Client: The target is a phage tail protein from Salmonella enterica, possibly a single domain: MSSLKKALLSATPEAVPCHLLGIDAFIRRMSAMELIQYDEGISAAREKDDARATVMLSAGLILSAMVTDKGVPYAREDLPTEEEIAGKFDHGAIIDAVSKIQRCSYGTLEEAEKN
The starting nanobody is: QVQLQESGGGLVQAGGSLRLSCAASGSTYSLYDMGWYRQAPGKEREFVAGIGIFLGPEYADSVKGRFTISRDNAKNTVYLQMNSLKPEDTAVYYCAVKPVSSSSSFRGAPLSSLYWGQGTQVTVSS

In silico complex, binder last:
């Protein structure tokens, strides 16, 4: 690695093994901006009692977190749509998957600091 | 009601660049997938680029590598950077948005389910 900028911005995210949505898969840690965008979207959807938006945002987060065992993101065309995920899996499975992704992304820091 | 304001179109020589902007107003949500379609004279409106809150971007094959879509959620604005423009890129470019609560992805959404801007003309001279 020849420079700090290259090292920081070109690193492949670490793949974390995770059982979610009925399969053994790999997920990546989400960026701080991605988690903020998710939290803001969920808050707005809940203020409007928009359960469909909550589900679609959650499906999007899950799909964006999925990577190969080498930490490589899937191309959008290689993933199901958010609607397909929402139609296949029950709400509990979707919530469980989101929780696992949040715990992976925040780590133990999330549980200790957010309170 | 969401309202869309496009800007940045115009006349440019082949090989040139333009940047389109589309600001969404009249809604407090940051809950839209956003994108661009275009319509050349005598042709149907066709997908150009789209971007979701988490997933994307997506591009039509004809623009991959030349066009870049981005969004600024704080300003509720989507951008289309258009480089290496060709005469066949000449069209009216329409901003479109889709509520995330809709049952489709942006690219796959029925055109009647999208909220549309009024369009901005892009003309690429040879």
């Amino acid at each position: 690695m020849s420079s700090l900028k290259k090292a920081l911005l070109s690193a492949t995210p670490e793949a974390v093994p995770c059982h979610l949505l009925g399969i053994d898969a790999f997920i990546r840690r989400m960026s701080a901006m991605e988690l903020i965008q998710y939290d803001e979207g969920i808050s707005a959807a809940r203020e409007k009692d928009d359960a469909r938006a909550t589900v679609m945002l959650s499906a999007g987060l899950i799909l964006s977190a999925m990577v190969t065992d080498k930490g490589v993101p899937y191309a959008r065309e290689d993933l199901p749509t958010e609607e397909e995920i929402a139609g296949k899996f029950d709400h509990g499975a979707i919530i469980d998957a989101v929780s696992k992704i949040q715990r992976c992304s925040y780590g133990t820091l999330e549980e200790a600091e957010k309170n | 009601q969401v309202q869309l304001q496009e800007s940045g179109g115009g006349l440019v020589q082949a090989g040139g660049s333009l940047r389109l902007s589309c600001a969404a107003s009249g809604s407090t949500y940051s809950l839209y997938d956003m994108g661009w379609y275009r319509q050349a004279p005598g042709k149907e409106r066709e997908f150009v680029a789209g971007i979701g809150i988490f997933l994307g971007p997506e591009y039509a094959d004809s623009v991959k590598g030349r066009f870049t879509i981005s969004r600024d959620n704080a300003k509720n604005t989507v951008y289309l950077q258009m480089n290496s423009l060709k005469p066949e890129d000449t069209a009216v470019y329409y901003c479109a948005v889709k509520p995330v609560s809709s049952s489709s992805s942006f690219r796959g959404a029925p055109l009647s389910s999208l909220y549309w801007g009024q369009g901005t003309q892009v003309t690429v001279s040879s």
Where do they meet?

Consultant: At a mostly helical site. In the binder's CDR2, F54 lies against target Y38, L57, G60 and L61, and L55 against target L63, S64 and R76. CDR1's L31 covers target A44 and A45, while CDR3's V100 and S101 meet target A53. Numbering is sequential along each chain. All structures and binding effects here are computed, not measured.

Client: What does the first step, T28D/S101D, do?

Consultant: It is predicted to be deleterious. Binder T28 grazes target K48, and S101 forms a backbone hydrogen bond with target R52. Acids might seem to suit those basic neighbors, but the variant has no reliable placement, so contacts cannot explain the loss.

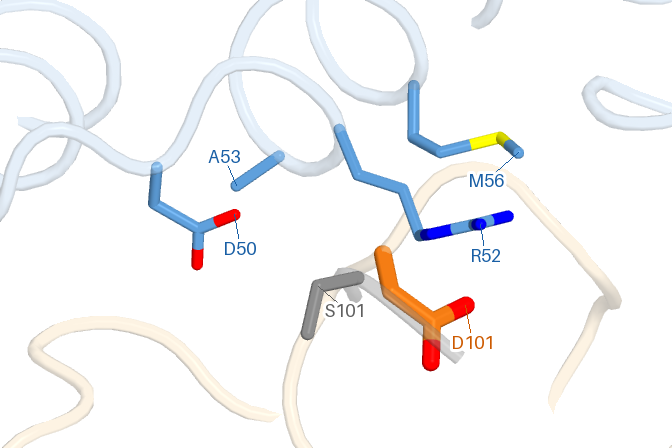
S101D by target D50, R52 and A53, with the old side chain gray, the new orange and target residues blue. The close-ups each come from a single predicted structure, whose polar contacts are dashed; the description keeps to bonds found in a majority of the models.

Client: And T28S/I53P/S101D/S104Q?

Consultant: The modelled interface deteriorates sharply, and no dependable pose emerges. S101D recurs, and proline may distort the binder's backbone beside F54, but no replacement is isolated.

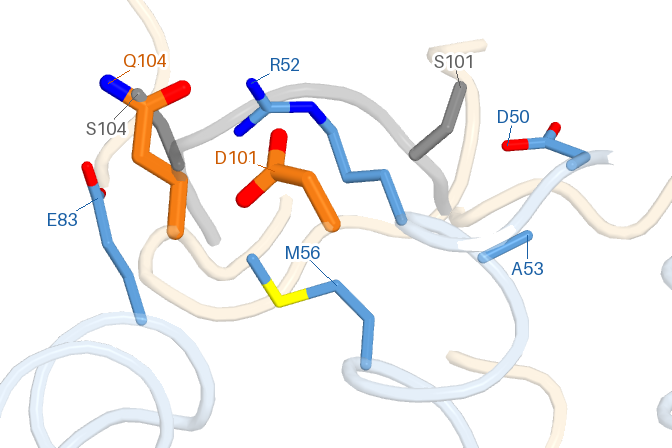
S101D/S104Q overlaid on the earlier pose, with target R52 and E83.

Client: What about V100L/S104G?

Consultant: That is computed to be favorable and becomes the best design so far. Binder V100 contacts target A53; the longer leucine also reaches target L57, extending a nonpolar patch. Where binder S104 only brushes target E83, glycine makes a backbone hydrogen bond to it, perhaps through added flexibility. Elsewhere, binder L55 gains contact with target E82, binder G56 gains a backbone hydrogen bond to target R76, and binder S101 loosens from target R52. Either replacement could be responsible.

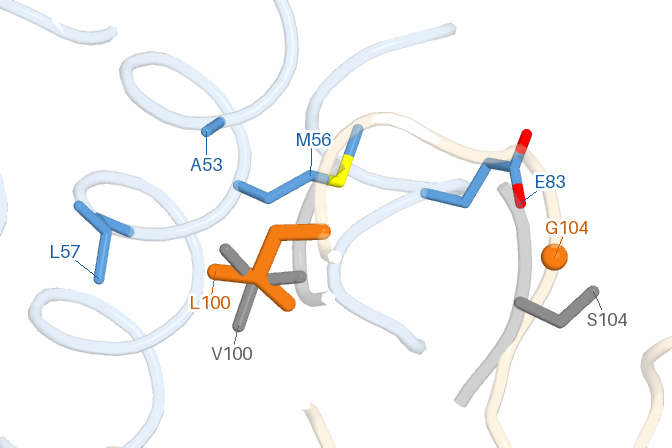
V100L/S104G with target A53, L57 and E83.

Client: Building on that, G52Q/S103E?

Consultant: It is predicted to be strongly deleterious, with no trustworthy pose. Binder G52 lies near target R76, and S103 near target R52 and E83. Glutamine may crowd CDR2, or glutamate may repel E83.

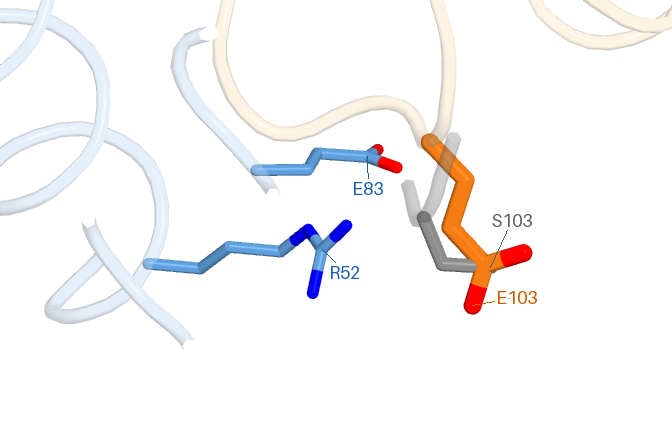
S103E with target R52 and E83.

Client: How does F54W/S101W/G104V fare?

Consultant: It is computed to be very unfavorable, and the placement becomes uncertain. Tryptophan may not fit binder F54's niche over target G60, while valine could restrict the backbone that bonds to target E83.

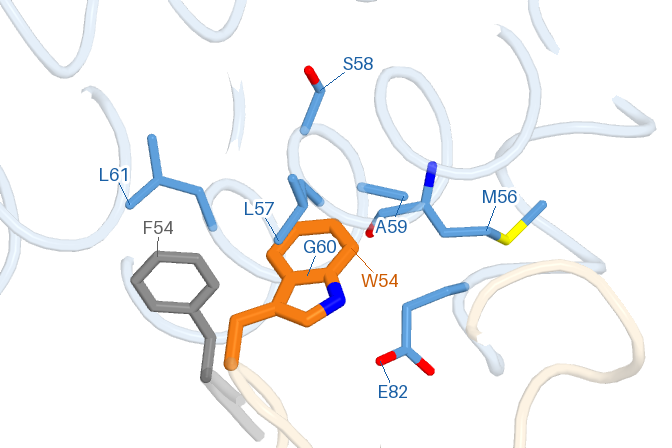
F54W on the earlier pose, with target L57, G60 and L61.

Client: And L100G/S102L/G104S/L111R?

Consultant: The modelled interface deteriorates greatly, leaving no clear arrangement. Glycine removes the side chain covering target A53 and L57, a plausible cost, though the accompanying replacements may contribute.

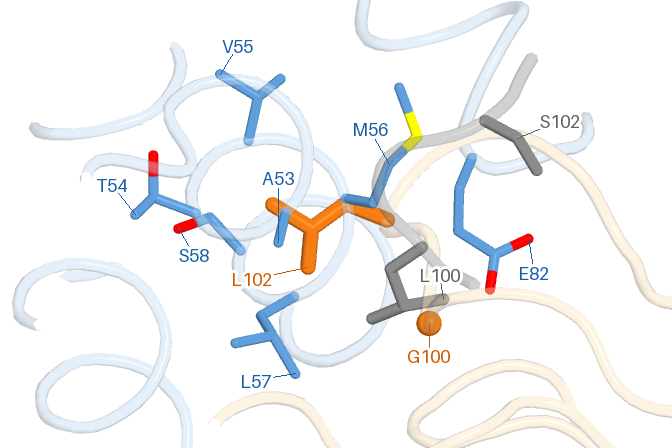
L100G/S102L on the earlier pose, with target A53, M56 and L57.

Client: What happens with F54A/S103F/G104V?

Consultant: This step is predicted to be highly deleterious, and its contacts are unresolved. Alanine removes the ring lying against target Y38, L57 and L61, probably leaving a gap. G104V also recurs, so the blame may be shared.

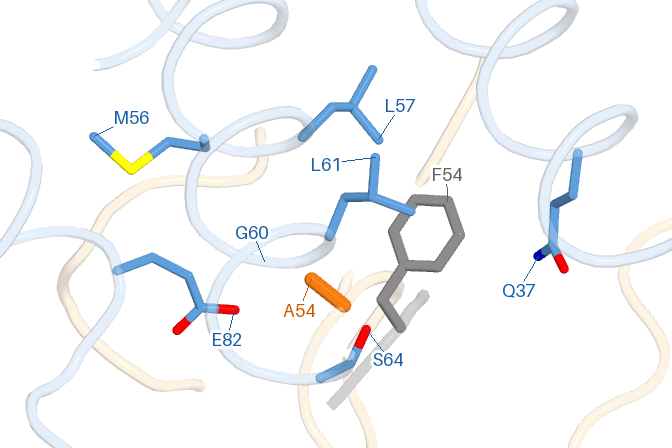
F54A on the earlier pose, with target Q37, L57, G60 and L61.

Client: What about L100V/G104S/L114I?

Consultant: It is computed to be unfavorable. Valine keeps target L57 but loses A53, and binder L55 loses target E82. Yet serine makes backbone hydrogen bonds to target R76 and E83 and touches T81 and E82, while binder L31 gains target G41 and L57. Binder position 114 makes no steady contact either way. The lost packing may outweigh these gains: additional contacts need not mean a better design.

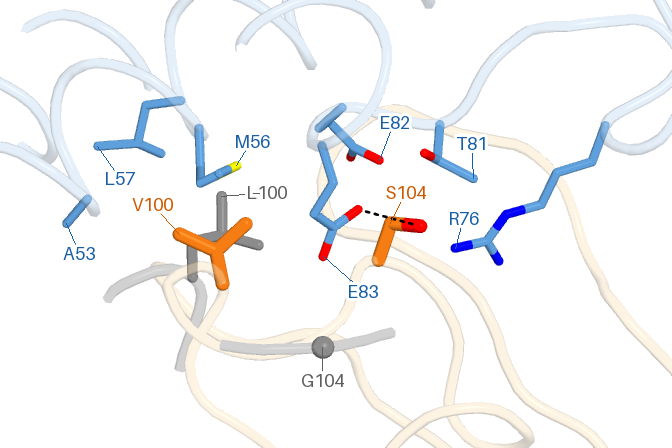
L100V/G104S on the new pose, with target A53, L57, R76 and E83.

Client: And I53L/L100V/S102V/G104S?

Consultant: Here the modelled interface deteriorates severely, with no settled pose. The same reversions now accompany changes at binder I53, which rests on target L57, and S102, near target R52. Altered branching there may disturb the loops.

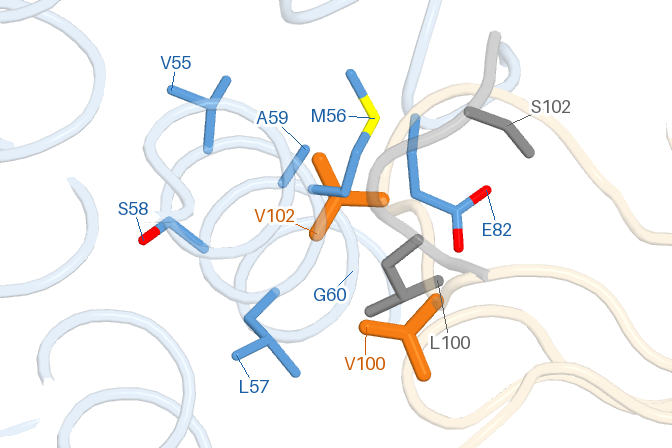
L100V/S102V on the earlier pose, with target M56, L57 and E82.

Client: How about L31D/G56A/L100F?

Consultant: That is predicted to be strongly deleterious, and the binder cannot be placed reliably. Aspartate would bring charge against nonpolar target A44 and A45, alanine may disturb the backbone bond to target R76, and phenylalanine may be too bulky over target A53.

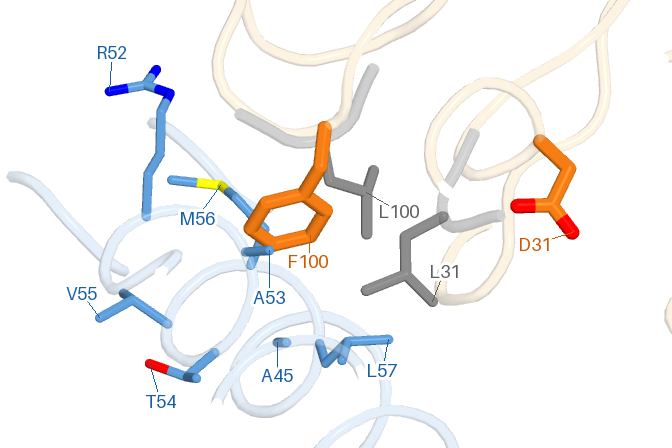
L31D/L100F on the earlier pose, with target A45, A53 and L57.

Client: What does F54K/L55F/S101I/S102P do?

Consultant: It is computed to be very unfavorable. There is no credible pose, but lysine's charge seems ill suited to binder F54's largely nonpolar surroundings, and proline could reshape CDR3.

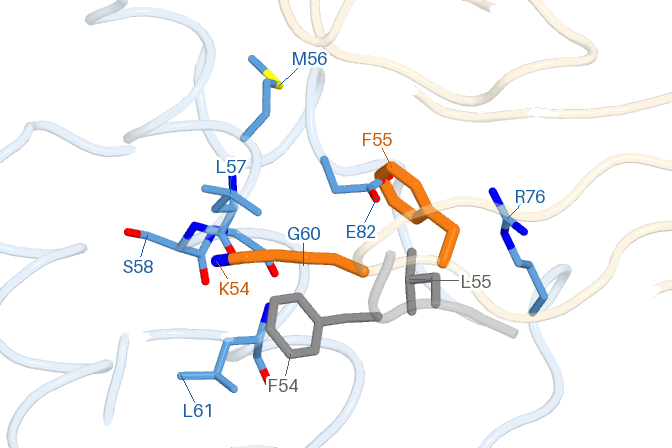
F54K/L55F on the earlier pose, with target L57, L61 and R76.

Client: And F54Y/L55W?

Consultant: The modelled interface deteriorates markedly, and the new contacts are uncertain. Tyrosine adds a hydroxyl, and tryptophan adds bulk where leucine fits against target L63, S64 and R76. Only these neighbors change, suggesting that at least one needs a close fit.

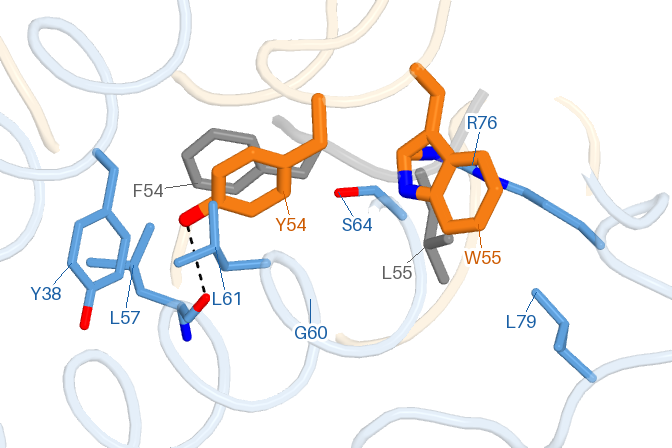
F54Y/L55W with target Y38, L61, S64 and R76.

Client: What about L55A/G56A/S105R?

Consultant: It is predicted to be highly deleterious, without a convincing placement. Shortening binder L55 probably sacrifices packing against target L63 and S64. Any attraction between the new arginine and target E83 apparently fails to compensate.

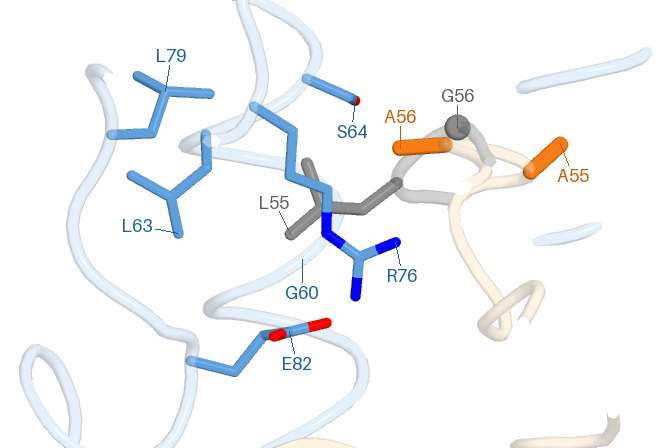
L55A/G56A on the earlier pose, with target L63, S64 and R76.

Client: And L55Y/L100R?

Consultant: This pair is computed to be strongly unfavorable, with the pose unresolved. Both leucines give way to larger, more polar residues. Tyrosine may crowd target S64, and arginine may sit poorly on target A53 and L57.

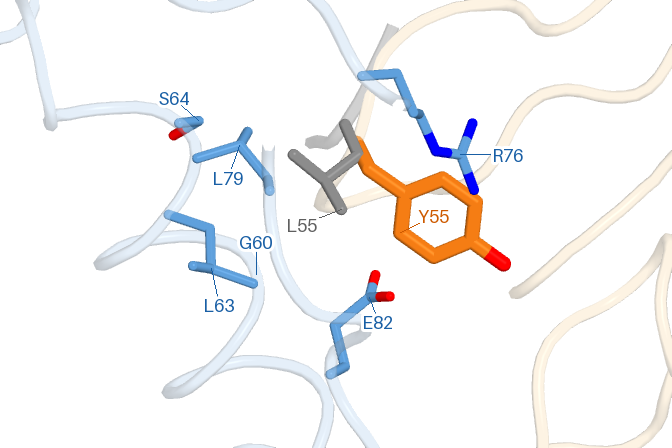
L55Y on the earlier pose, with target L63, S64 and R76.

Client: How does L31N/S102A/S103R fare?

Consultant: The modelled interface improves, making this the best design so far. Binder L31 covers target A44 and A45; asparagine instead contacts target G41 and L57 and hydrogen-bonds to G41's backbone. Glycine leaves the backbone accessible, which may suit a small amide. Binder positions 102 and 103 remain marginal. Binder L100 gains target M56, while G56 loses its bond to target R76. N31 is a plausible contributor, but is not isolated.

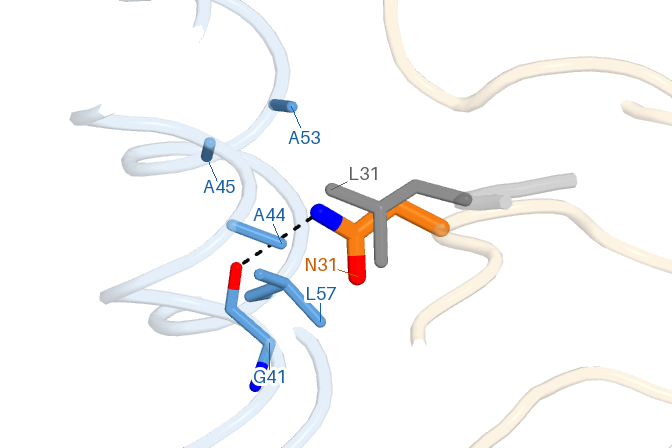
L31N with target G41, A44, A45 and L57.

Client: From there, P57G/R103S/S105G/F106M?

Consultant: It is predicted to be beneficial and is carried forward. Binder position 57 still only skims target R76, position 103 only skims target R52 and E83, and positions 105 and 106 make no lasting contact. Binder K98 even approaches the like-charged target R52. The contacts do not explain this gain.

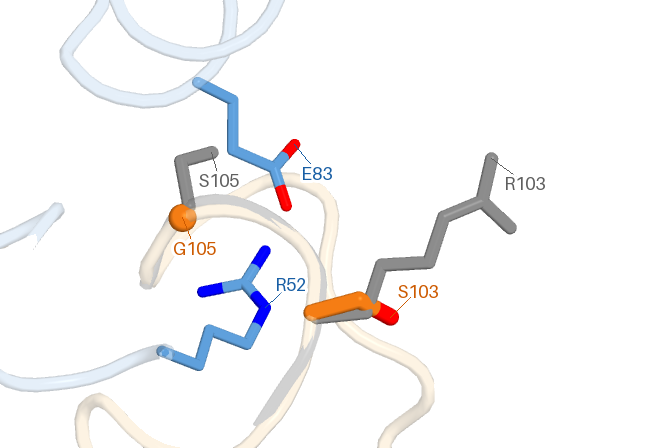
R103S/S105G with target R52 and E83.

Client: And G50D/G57L?

Consultant: That is computed to be very unfavorable, with no dependable pose. Binder G50 has no steady target contact and G57 merely grazes target R76, so the larger side chains may upset the binder's own structure around CDR2.

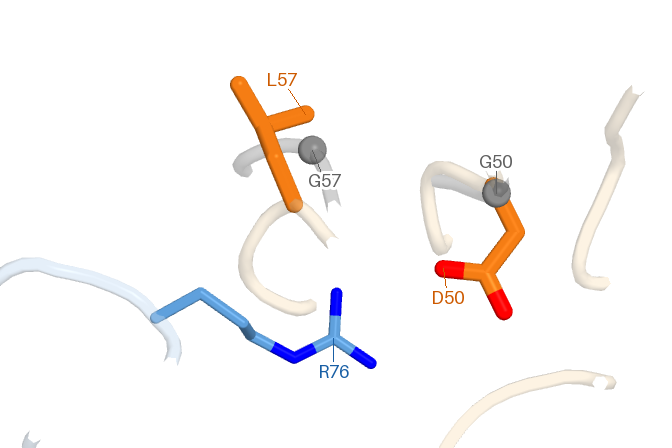
G50D/G57L on the earlier pose, with target R76.

Client: Which design is best overall?

Consultant: The one carrying L31N/P57G/V100L/S102A/S104G/S105G/F106M. It is predicted to be far better than the start, with moderate confidence in its interface. Its sequence is: QVQLQESGGGLVQAGGSLRLSCAASGSTYSNYDMGWYRQAPGKEREFVAGIGIFLGGEYADSVKGRFTISRDNAKNTVYLQMNSLKPEDTAVYYCAVKPLSASGGMRGAPLSSLYWGQGTQVTVSS

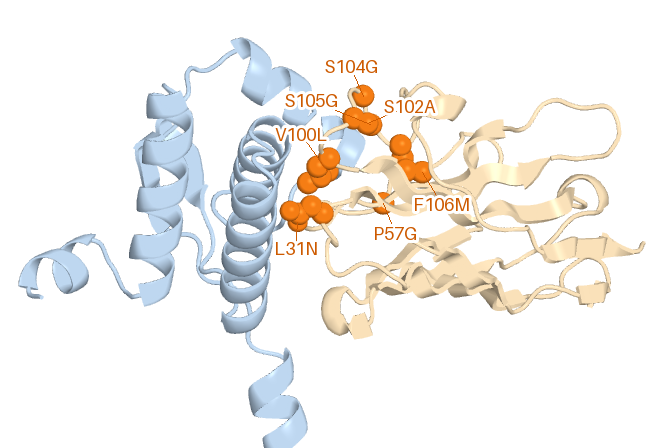
The final complex, with the target pale blue, the binder pale orange and side chains that differ from the start as orange spheres.

Client: What does this target want from a binder?

Consultant: The predictions favor a closely fitted nonpolar center: binder F54 against target Q37, Y38, G60 and L61; binder L55 against target L63, S64, R76 and E82; and binder L100 across target A53, M56 and L57.

Around it, they favor small residues and hydrogen bonds involving backbone: binder N31 to target G41, binder A102 and L100 to target R52, and binder G104 to target E83. Binder Y29 adds packing against target A44 and K48 and a hydrogen bond to target D50.

They disfavor designs that resize F54 or L55, make either more polar, or put something smaller, aromatic or charged at binder position 100. Designs that enlarge the CDR2 glycines or introduce acidic residues also fare worse, even with basic target residues nearby. Because every step combines replacements, these predicted preferences are inferences from combinations.